A cysteine at the end of a loop, just before the first turn of a helix, marks the site considered here on arsenate reductase from Sphingobacteriia. Around it lie asparagines, threonines, a methionine and several positively charged side chains. The binder is a 72-residue helical minibinder. All structures and effects on binding are computed estimates, and none has been tested by experiment.

Target sequence: MKIYGIPNCNTVKKTLDWFRLHEIDFNFHDFKKLGVDQLKLEEWSEHLGWEALLNKRGTTWKMLSPEIQNSITSKDSAFKLMQEKVSVIKRPVIETGSGSVLLGFNEEQLGDLLIKLKRNIK

Starting binder sequence: NEEDDEEDEGDPSRGGRYRRLRRRLRRLTRRIRRRLPRRTYRQFIEFVEGDEDPDIEALELQIQVAEQLLAQ

In silico complex, binder last:
Amino acid sequence: MKIYGIPNCNTVKKTLDWFRLHEIDFNFHDFKKLGVDQLKLEEWSEHLGWEALLNKRGTTWKMLSPEIQNSITSKDSAFKLMQEKVSVIKRPVIETGSGSVLLGFNEEQLGDLLIKLKRNIK
Amino acid sequence: NEEDDEEDEGDPSRGGRYRRLRRRLRRLTRRIRRRLPRRTYRQFIEFVEGDEDPDIEALELQIQVAEQLLAQ
């Protein structure tokens, strides 16, 4: 499992605590330290759509100039912004290892993930 | 207890900075509630609470907005 986000954000902390509570191994990718690869953004966008990755409710997006906001009209422009300002990416992003991608903290999706992992544990 | 007791292992200044910014934002928010019209307070709360997962950059921007409102 790989989890991507910004470590001091409450939703990311809650997600990591959930994985620890259920003793699920994971690697954490800190967007602020490591940035994000375009290949990863492409992969997530194929699962979710690039619009779903963009945190338009966040303060970082809301404080962008109207010129910059209006320039985000495609996945290519969105990915450029996300690599320049990782704070506009919705987080956490969870790669489940089975090819699924989850976005945010969703107890129903995480519960379903736990059931699948129990089936794969001896 | 509403204290934000995040562990700052490896980088205390970074964790401490986040906590200080959250405390400053809370103080500024209380001041806005006391000194400014109720509509202005509600608009500011909607702006802040609309960001469900703020990082340090977001907190700094929210504080800047709060300070600008209070300086009017």
């Amino acid at each position: 499992m790989k989890i991507y986000g910004i470590p001091n954000c409450n939703t990311v902390k809650k997600t990591l605590d959930w994985f620890r509570l259920h003793e699920i191994d994971f690697n954490f990718h800190d967007f602020k330290k490591l940035g994000v690869d375009q290949l990863k953004l492409e992969e997530w966008s194929e699962h979710l759509g690039w619009e779903a990755l963009l945190n338009k409710r966040g303060t970082t997006w809301k404080m962008l100039s109207p010129e910059i906001q209006n320039s985000i009209t495609s996945k290519d422009s969105a990915f450029k912004l996300m690599q320049e300002k990782v704070s506009v990416i919705k987080r956490p992003v969870i790669e489940t290892g089975s090819g699924s991608v989850l976005l945010g903290f969703n107890e129903e999706q995480l519960g379903d993930l736990l059931i699948k992992l129990k089936r794969n544990i001896k | 207890n509403e204290e934000d007791d995040e562990e700052d292992e490896g980088d205390p200044s970074r964790g401490g900075r986040y906590r200080r910014l959250r405390r400053r934002l809370r103080r500024l928010t209380r001041r806005i509630r006391r000194r400014l019209p109720r509509r202005t307070y509600r608009q500011f709360i909607e702006f802040v609470e609309g960001d469900e997962d703020p990082d340090i950059e977001a907190l700094e921007l929210q504080i800047q907005v709060a300070e600008q409102l209070l300086a009017q």

In the starting model, the binder meets the target with loop residues D51, D53 and D55, along with Y18 in helix 1, F47 in helix 2, and E57, A58, L61, Q62 and V65 in helix 3. Each variant makes one change to the best design so far and is compared with it.

The predicted effect of F47→Y is strongly unfavorable for binding. The binder's phenylalanine rests against target T59, K62 and M63, whereas the tyrosine variant cannot be placed reliably on the target. Tyrosine adds only a hydroxyl, so this patch may lack the room or the hydrogen-bond partner for a polar group at the ring's tip.

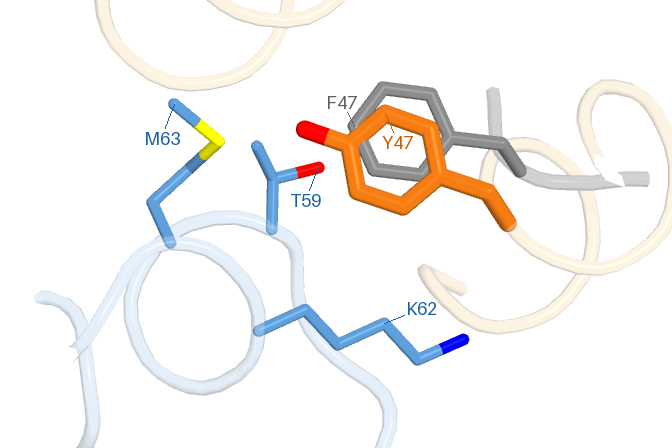
F47→Y is shown with the old side chain in gray, the new one in orange, and target T59, K62 and M63 in blue. Dashes in these pictures mark polar contacts in a single prediction; the text goes by what most predictions agree on, which may be fewer bonds.

After D53→Q, the modeled interface is plausibly less stable. The aspartate lies against target C9 and T11 and hydrogen-bonds to the backbone of N10 and T11, while its own backbone bonds to target R91. Short polar side chains suit the exposed amides at the start of a helix, and glutamine may be too long, although this variant gives no dependable structure to confirm it.

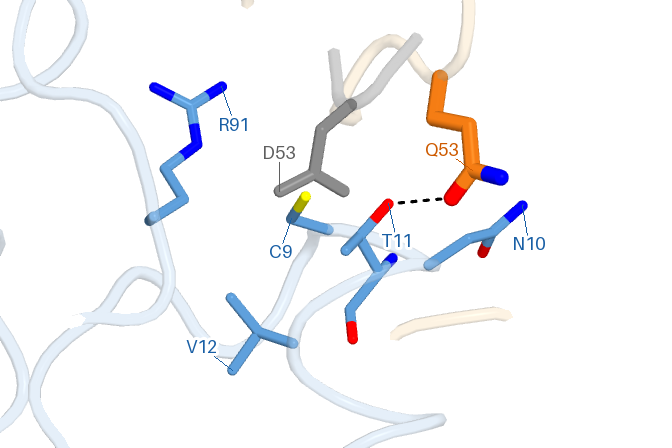
D53→Q is shown beside target C9, N10, T11, V12 and R91.

D55→S is expected to render the binder far less potent at binding the target. Binder D55 touches target I6, forms a salt bridge with K32 and hydrogen-bonds to S87. With serine, the binding arrangement is uncertain. A small neutral hydroxyl presumably cannot replace the carboxylate as a partner for the lysine.

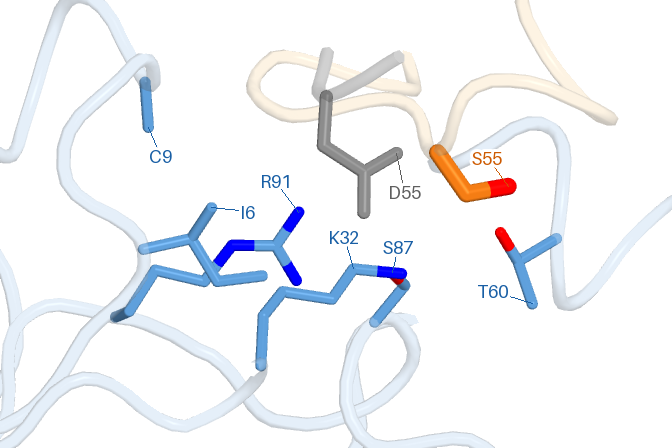
D55→S is shown among target I6, C9, K32, T60, S87 and R91.

For E57→L, the computed effect on binding is highly unfavorable. The glutamate, early in binder helix 3, also forms a salt bridge with target K32. No trustworthy placement emerges for the leucine variant, but a likely cost is that hydrocarbon takes the place of a complementary charge beside the lysine.

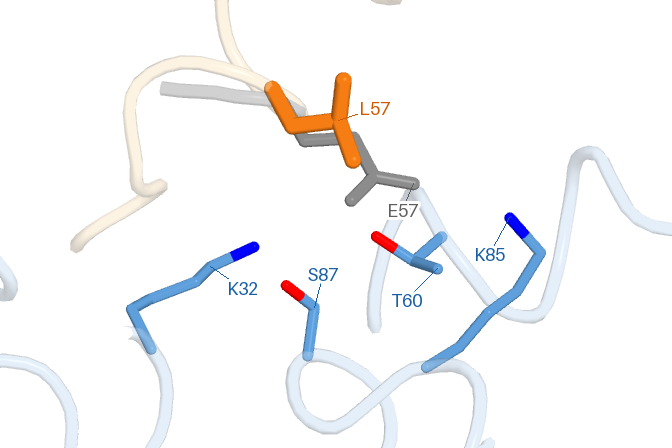
E57→L is laid onto the earlier design's pose, with target K32, T60, K85 and S87.

With G15→D, the interface is predicted to be more stable. The glycine in binder helix 1 has no lasting contact with the target, whereas the aspartate hydrogen-bonds to target N8. Elsewhere, binder R14 gains a salt bridge with target D30, and the backbone of binder F47 bonds to target K62. The benefit may therefore combine a direct polar contact with an adjustment of the wider interface. D15 is carried forward.

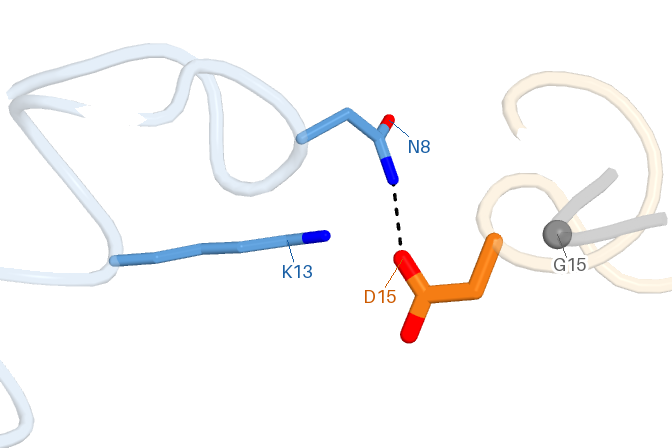
G15→D is shown near target N8 and K13.

Q62→T leaves the binder less potent in predicted binding. From helix 3, the glutamine both lies against target T59 and hydrogen-bonds to it, while the replacement only grazes that residue. Threonine is also polar, so the problem appears to be its shorter reach.

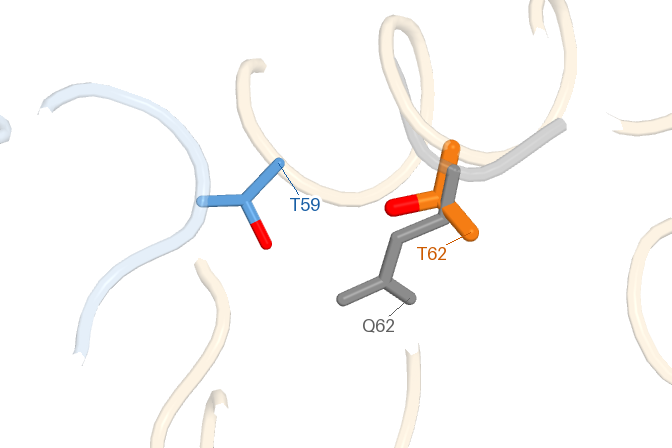
Q62→T is shown opposite target T59.

D55→I has a strongly unfavorable effect on modeled binding. Isoleucine could in principle pack against target I6 as the aspartate does, but it cannot reproduce the salt bridge to K32 or the hydrogen bond to S87. The variant has no well-defined position on the target. Together with the serine result, this suggests that neither polarity nor packing alone suffices here.

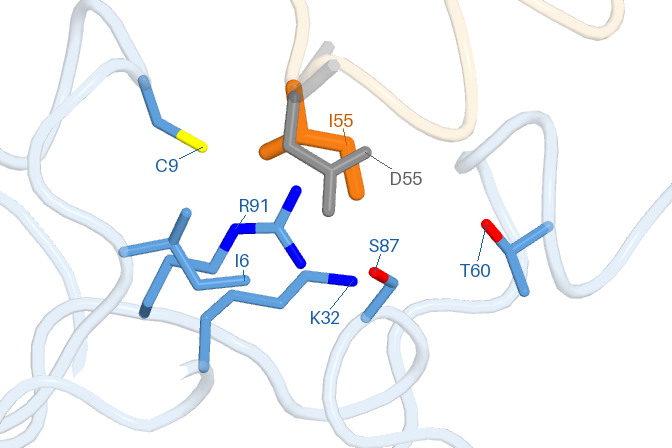
D55→I is overlaid on the earlier design's pose, with target residues including I6, K32 and S87.

The computed interface after E57→S is plausibly less stable. In the best design so far, the glutamate pairs with target K32 and also hydrogen-bonds to S87. Serine keeps a hydrogen bond to K32 but gives up the charge pairing and the S87 contact, and binder D15 loses its bond to target N8. A neutral bond to the lysine seems an incomplete substitute for a salt bridge.

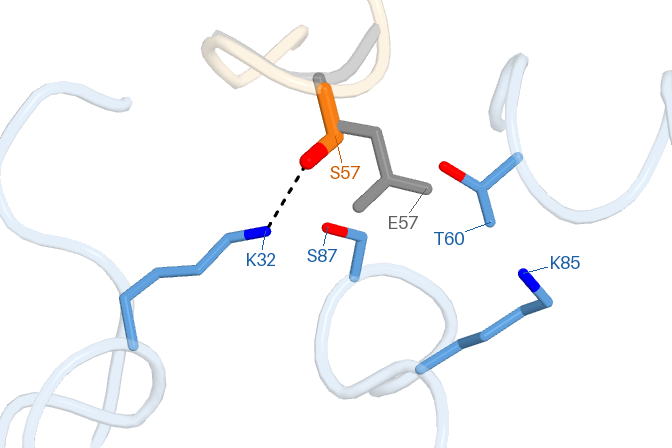
E57→S is shown with target K32, T60, K85 and S87.

R14→E is predicted to make the binder more potent at binding the target. The arginine in helix 1 forms a salt bridge with target D30 but also sits near the like charge of target K33. Glutamate instead hydrogen-bonds to target N8, while binder D15 loses its own bond to that residue. Relief of repulsion near a basic surface may outweigh the lost contacts. E14 is kept alongside D15.

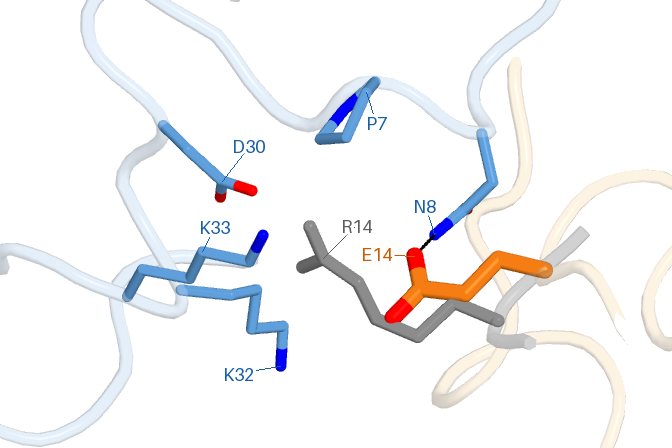
R14→E is shown with target P7, N8, D30, K32 and K33.

The predicted effect of D53→N is roughly neutral for binding, and the aspartate stays. Asparagine preserves the packing against target C9 and T11, the hydrogen bonds to the N10 and T11 backbone and the T11 side chain, and the backbone link to R91. It adds a bond to the backbone of target R91. Because the two side chains are almost the same size, shape seems to matter more here than charge.

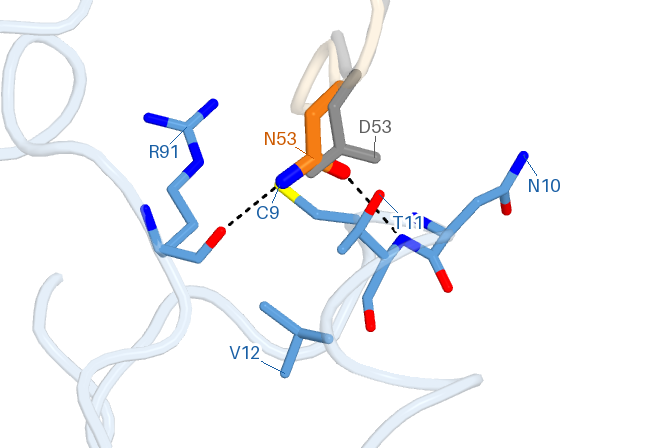
D53→N is shown against target C9, N10, T11, V12 and R91.

When D53→Q is made in the design carrying E14 and D15, the interface is expected to be far less stable. Glutamine still lies against target C9 and T11 and engages R91, but the hydrogen bonds to N10 and T11 disappear. New packing of binder Y18 on target N10 and binder Q62 on target T59 does not compensate. Since asparagine is tolerated, the extra methylene probably carries the amide out of position.

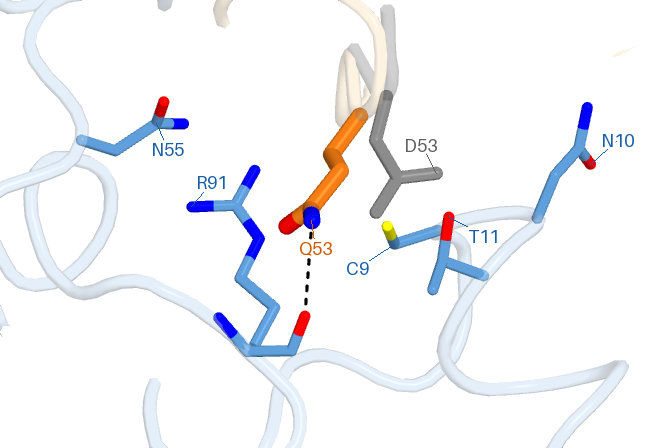
D53→Q is shown with target C9, N10, T11, N55 and R91.

G50→E renders the binder more potent in computed binding. The glycine at the end of helix 2 only brushes target R57 and K62. Glutamate packs against R57 and forms a salt bridge with K62, and binder Q62 gains packing against target T59. A long acidic side chain appears well suited to these basic neighbors, and it may also steady the helix better than glycine. E50 joins E14 and D15.

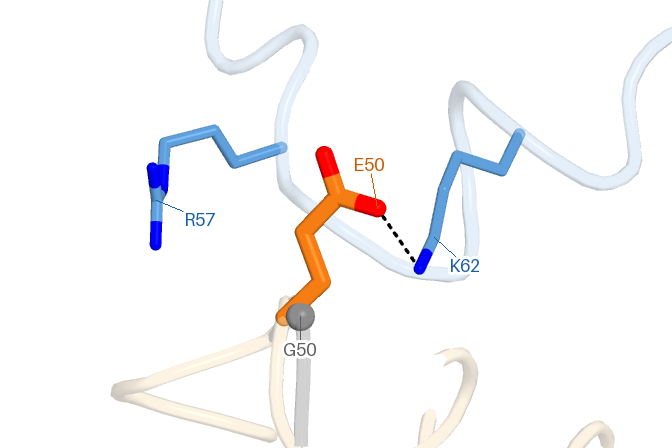
G50→E is shown beside target R57 and K62.

For L61→N, the modeled effect is unfavorable for binding. The leucine in binder helix 3 lies against both target T59 and M63, whereas asparagine retains only M63. The threonine methyl and the methionine side chain offer a nonpolar surface, which a polar amide probably covers less well.

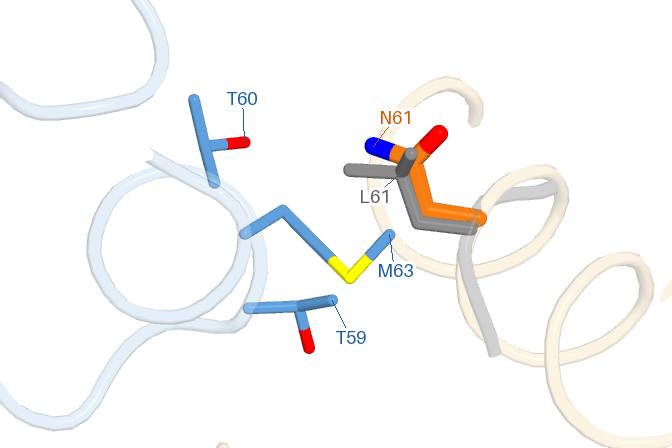
L61→N is shown facing target T59, T60 and M63.

Following E57→N, the predicted interface is much less stable. The glutamate now hydrogen-bonds to target T60 and S87 in addition to its salt bridge with K32, and asparagine keeps only the T60 bond. Leucine, serine and asparagine all fall short at this position, which points to a need for negative charge, perhaps together with glutamate's length.

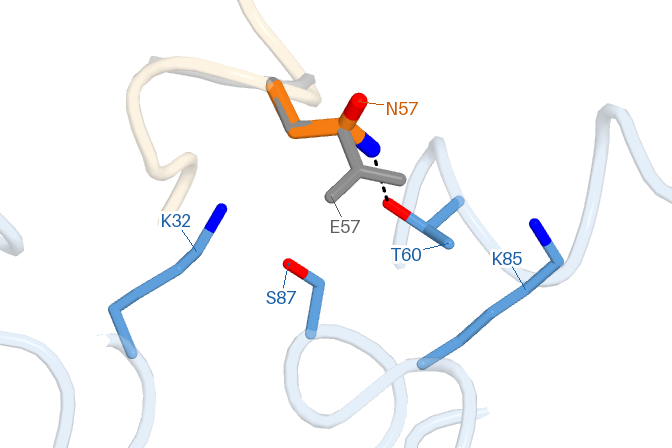
E57→N is shown among target K32, T60, K85 and S87.

D55→W is expected to leave the binder much less potent at binding the target. The change removes the carboxylate that engages target K32 and S87 and introduces a large ring system where the aspartate meets I6. No reliable complex is obtained. Crowding is possible, but the small serine also fares badly, so loss of the carboxylate is the simplest explanation shared by all three replacements.

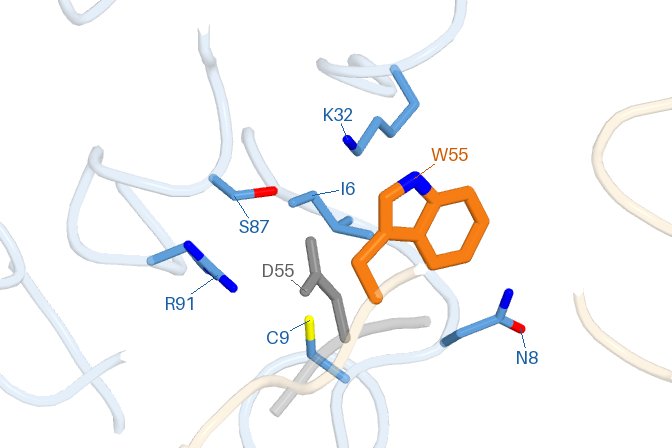
D55→W is shown with target I6, N8, C9, K32, S87 and R91.

The computed effect of I45→V is about neutral for binding. Neither residue at this position in binder helix 2 makes a persistent contact with the target, so shortening the side chain by one carbon presumably leaves the interface undisturbed. Isoleucine is retained.

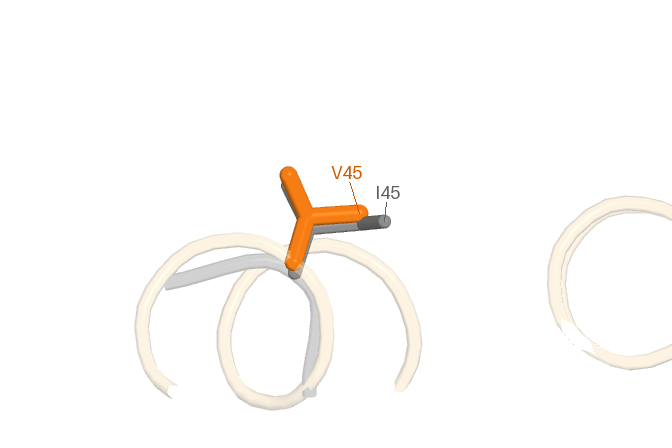
I45→V is shown with no target residue close enough to be drawn.

After Y18→F, the modeled interface is plausibly as stable as before. Either ring rests against target N8 from binder helix 1, which suggests that the hydroxyl contributes little. The change is not carried forward.

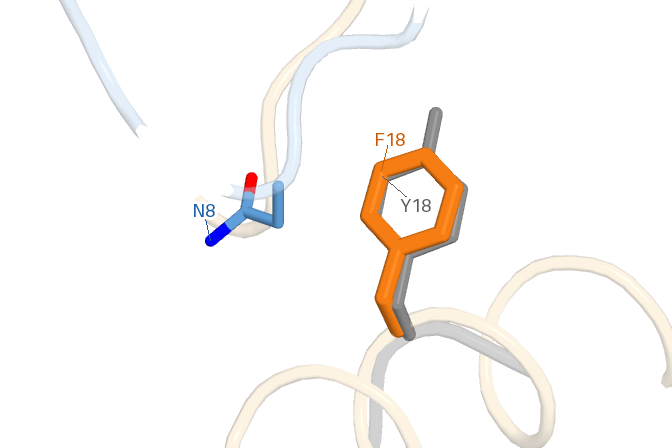
Y18→F is shown next to target N8.

The best design overall is R14→E + G15→D + G50→E, which ranks far above the start in predicted binding and has a confidently modeled interface. In that model, binder E14 hydrogen-bonds to target N8, binder D15 forms a salt bridge with target K13, and binder E50 engages target R57 and K62. Further salt bridges join binder E52 to target R57 and binder D53 to target R91.

Final binder sequence: NEEDDEEDEGDPSEDGRYRRLRRRLRRLTRRIRRRLPRRTYRQFIEFVEEDEDPDIEALELQIQVAEQLLAQ

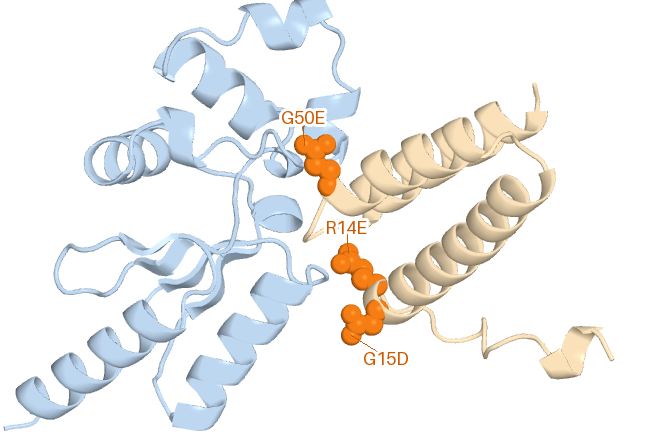
The whole final complex is shown with the target in pale blue, the binder in pale orange, and the side chains that differ from the start as orange spheres.

For this target, the predictions favor an acidic binder face adjoining a compact nonpolar patch. Binder D55 and E57 both pair with target K32, and every neutral replacement tried for either lowers predicted binding. Binder position 53 calls for a short hydrogen-bonding side chain, aspartate or asparagine, that fits the backbone just beyond target C9. Acidic residues are also favored at binder positions 14 and 15, near target N8 and K13, and at position 50, near target R57 and K62.

Around target T59 and M63, the predictions favor phenylalanine at binder position 47, leucine at 61, and a polar side chain with glutamine's reach at 62. Binder D51 and V65 also contact this region, although no variant tests them. Position 18 accepts either tyrosine or phenylalanine, and position 45 either isoleucine or valine. The features to avoid in the binder are a hydroxyl on the ring at 47, extra length at 53, loss of the carboxylate at 55 or 57, a polar amide at 61, a short side chain at 62, and a positive charge at 14 close to target K33.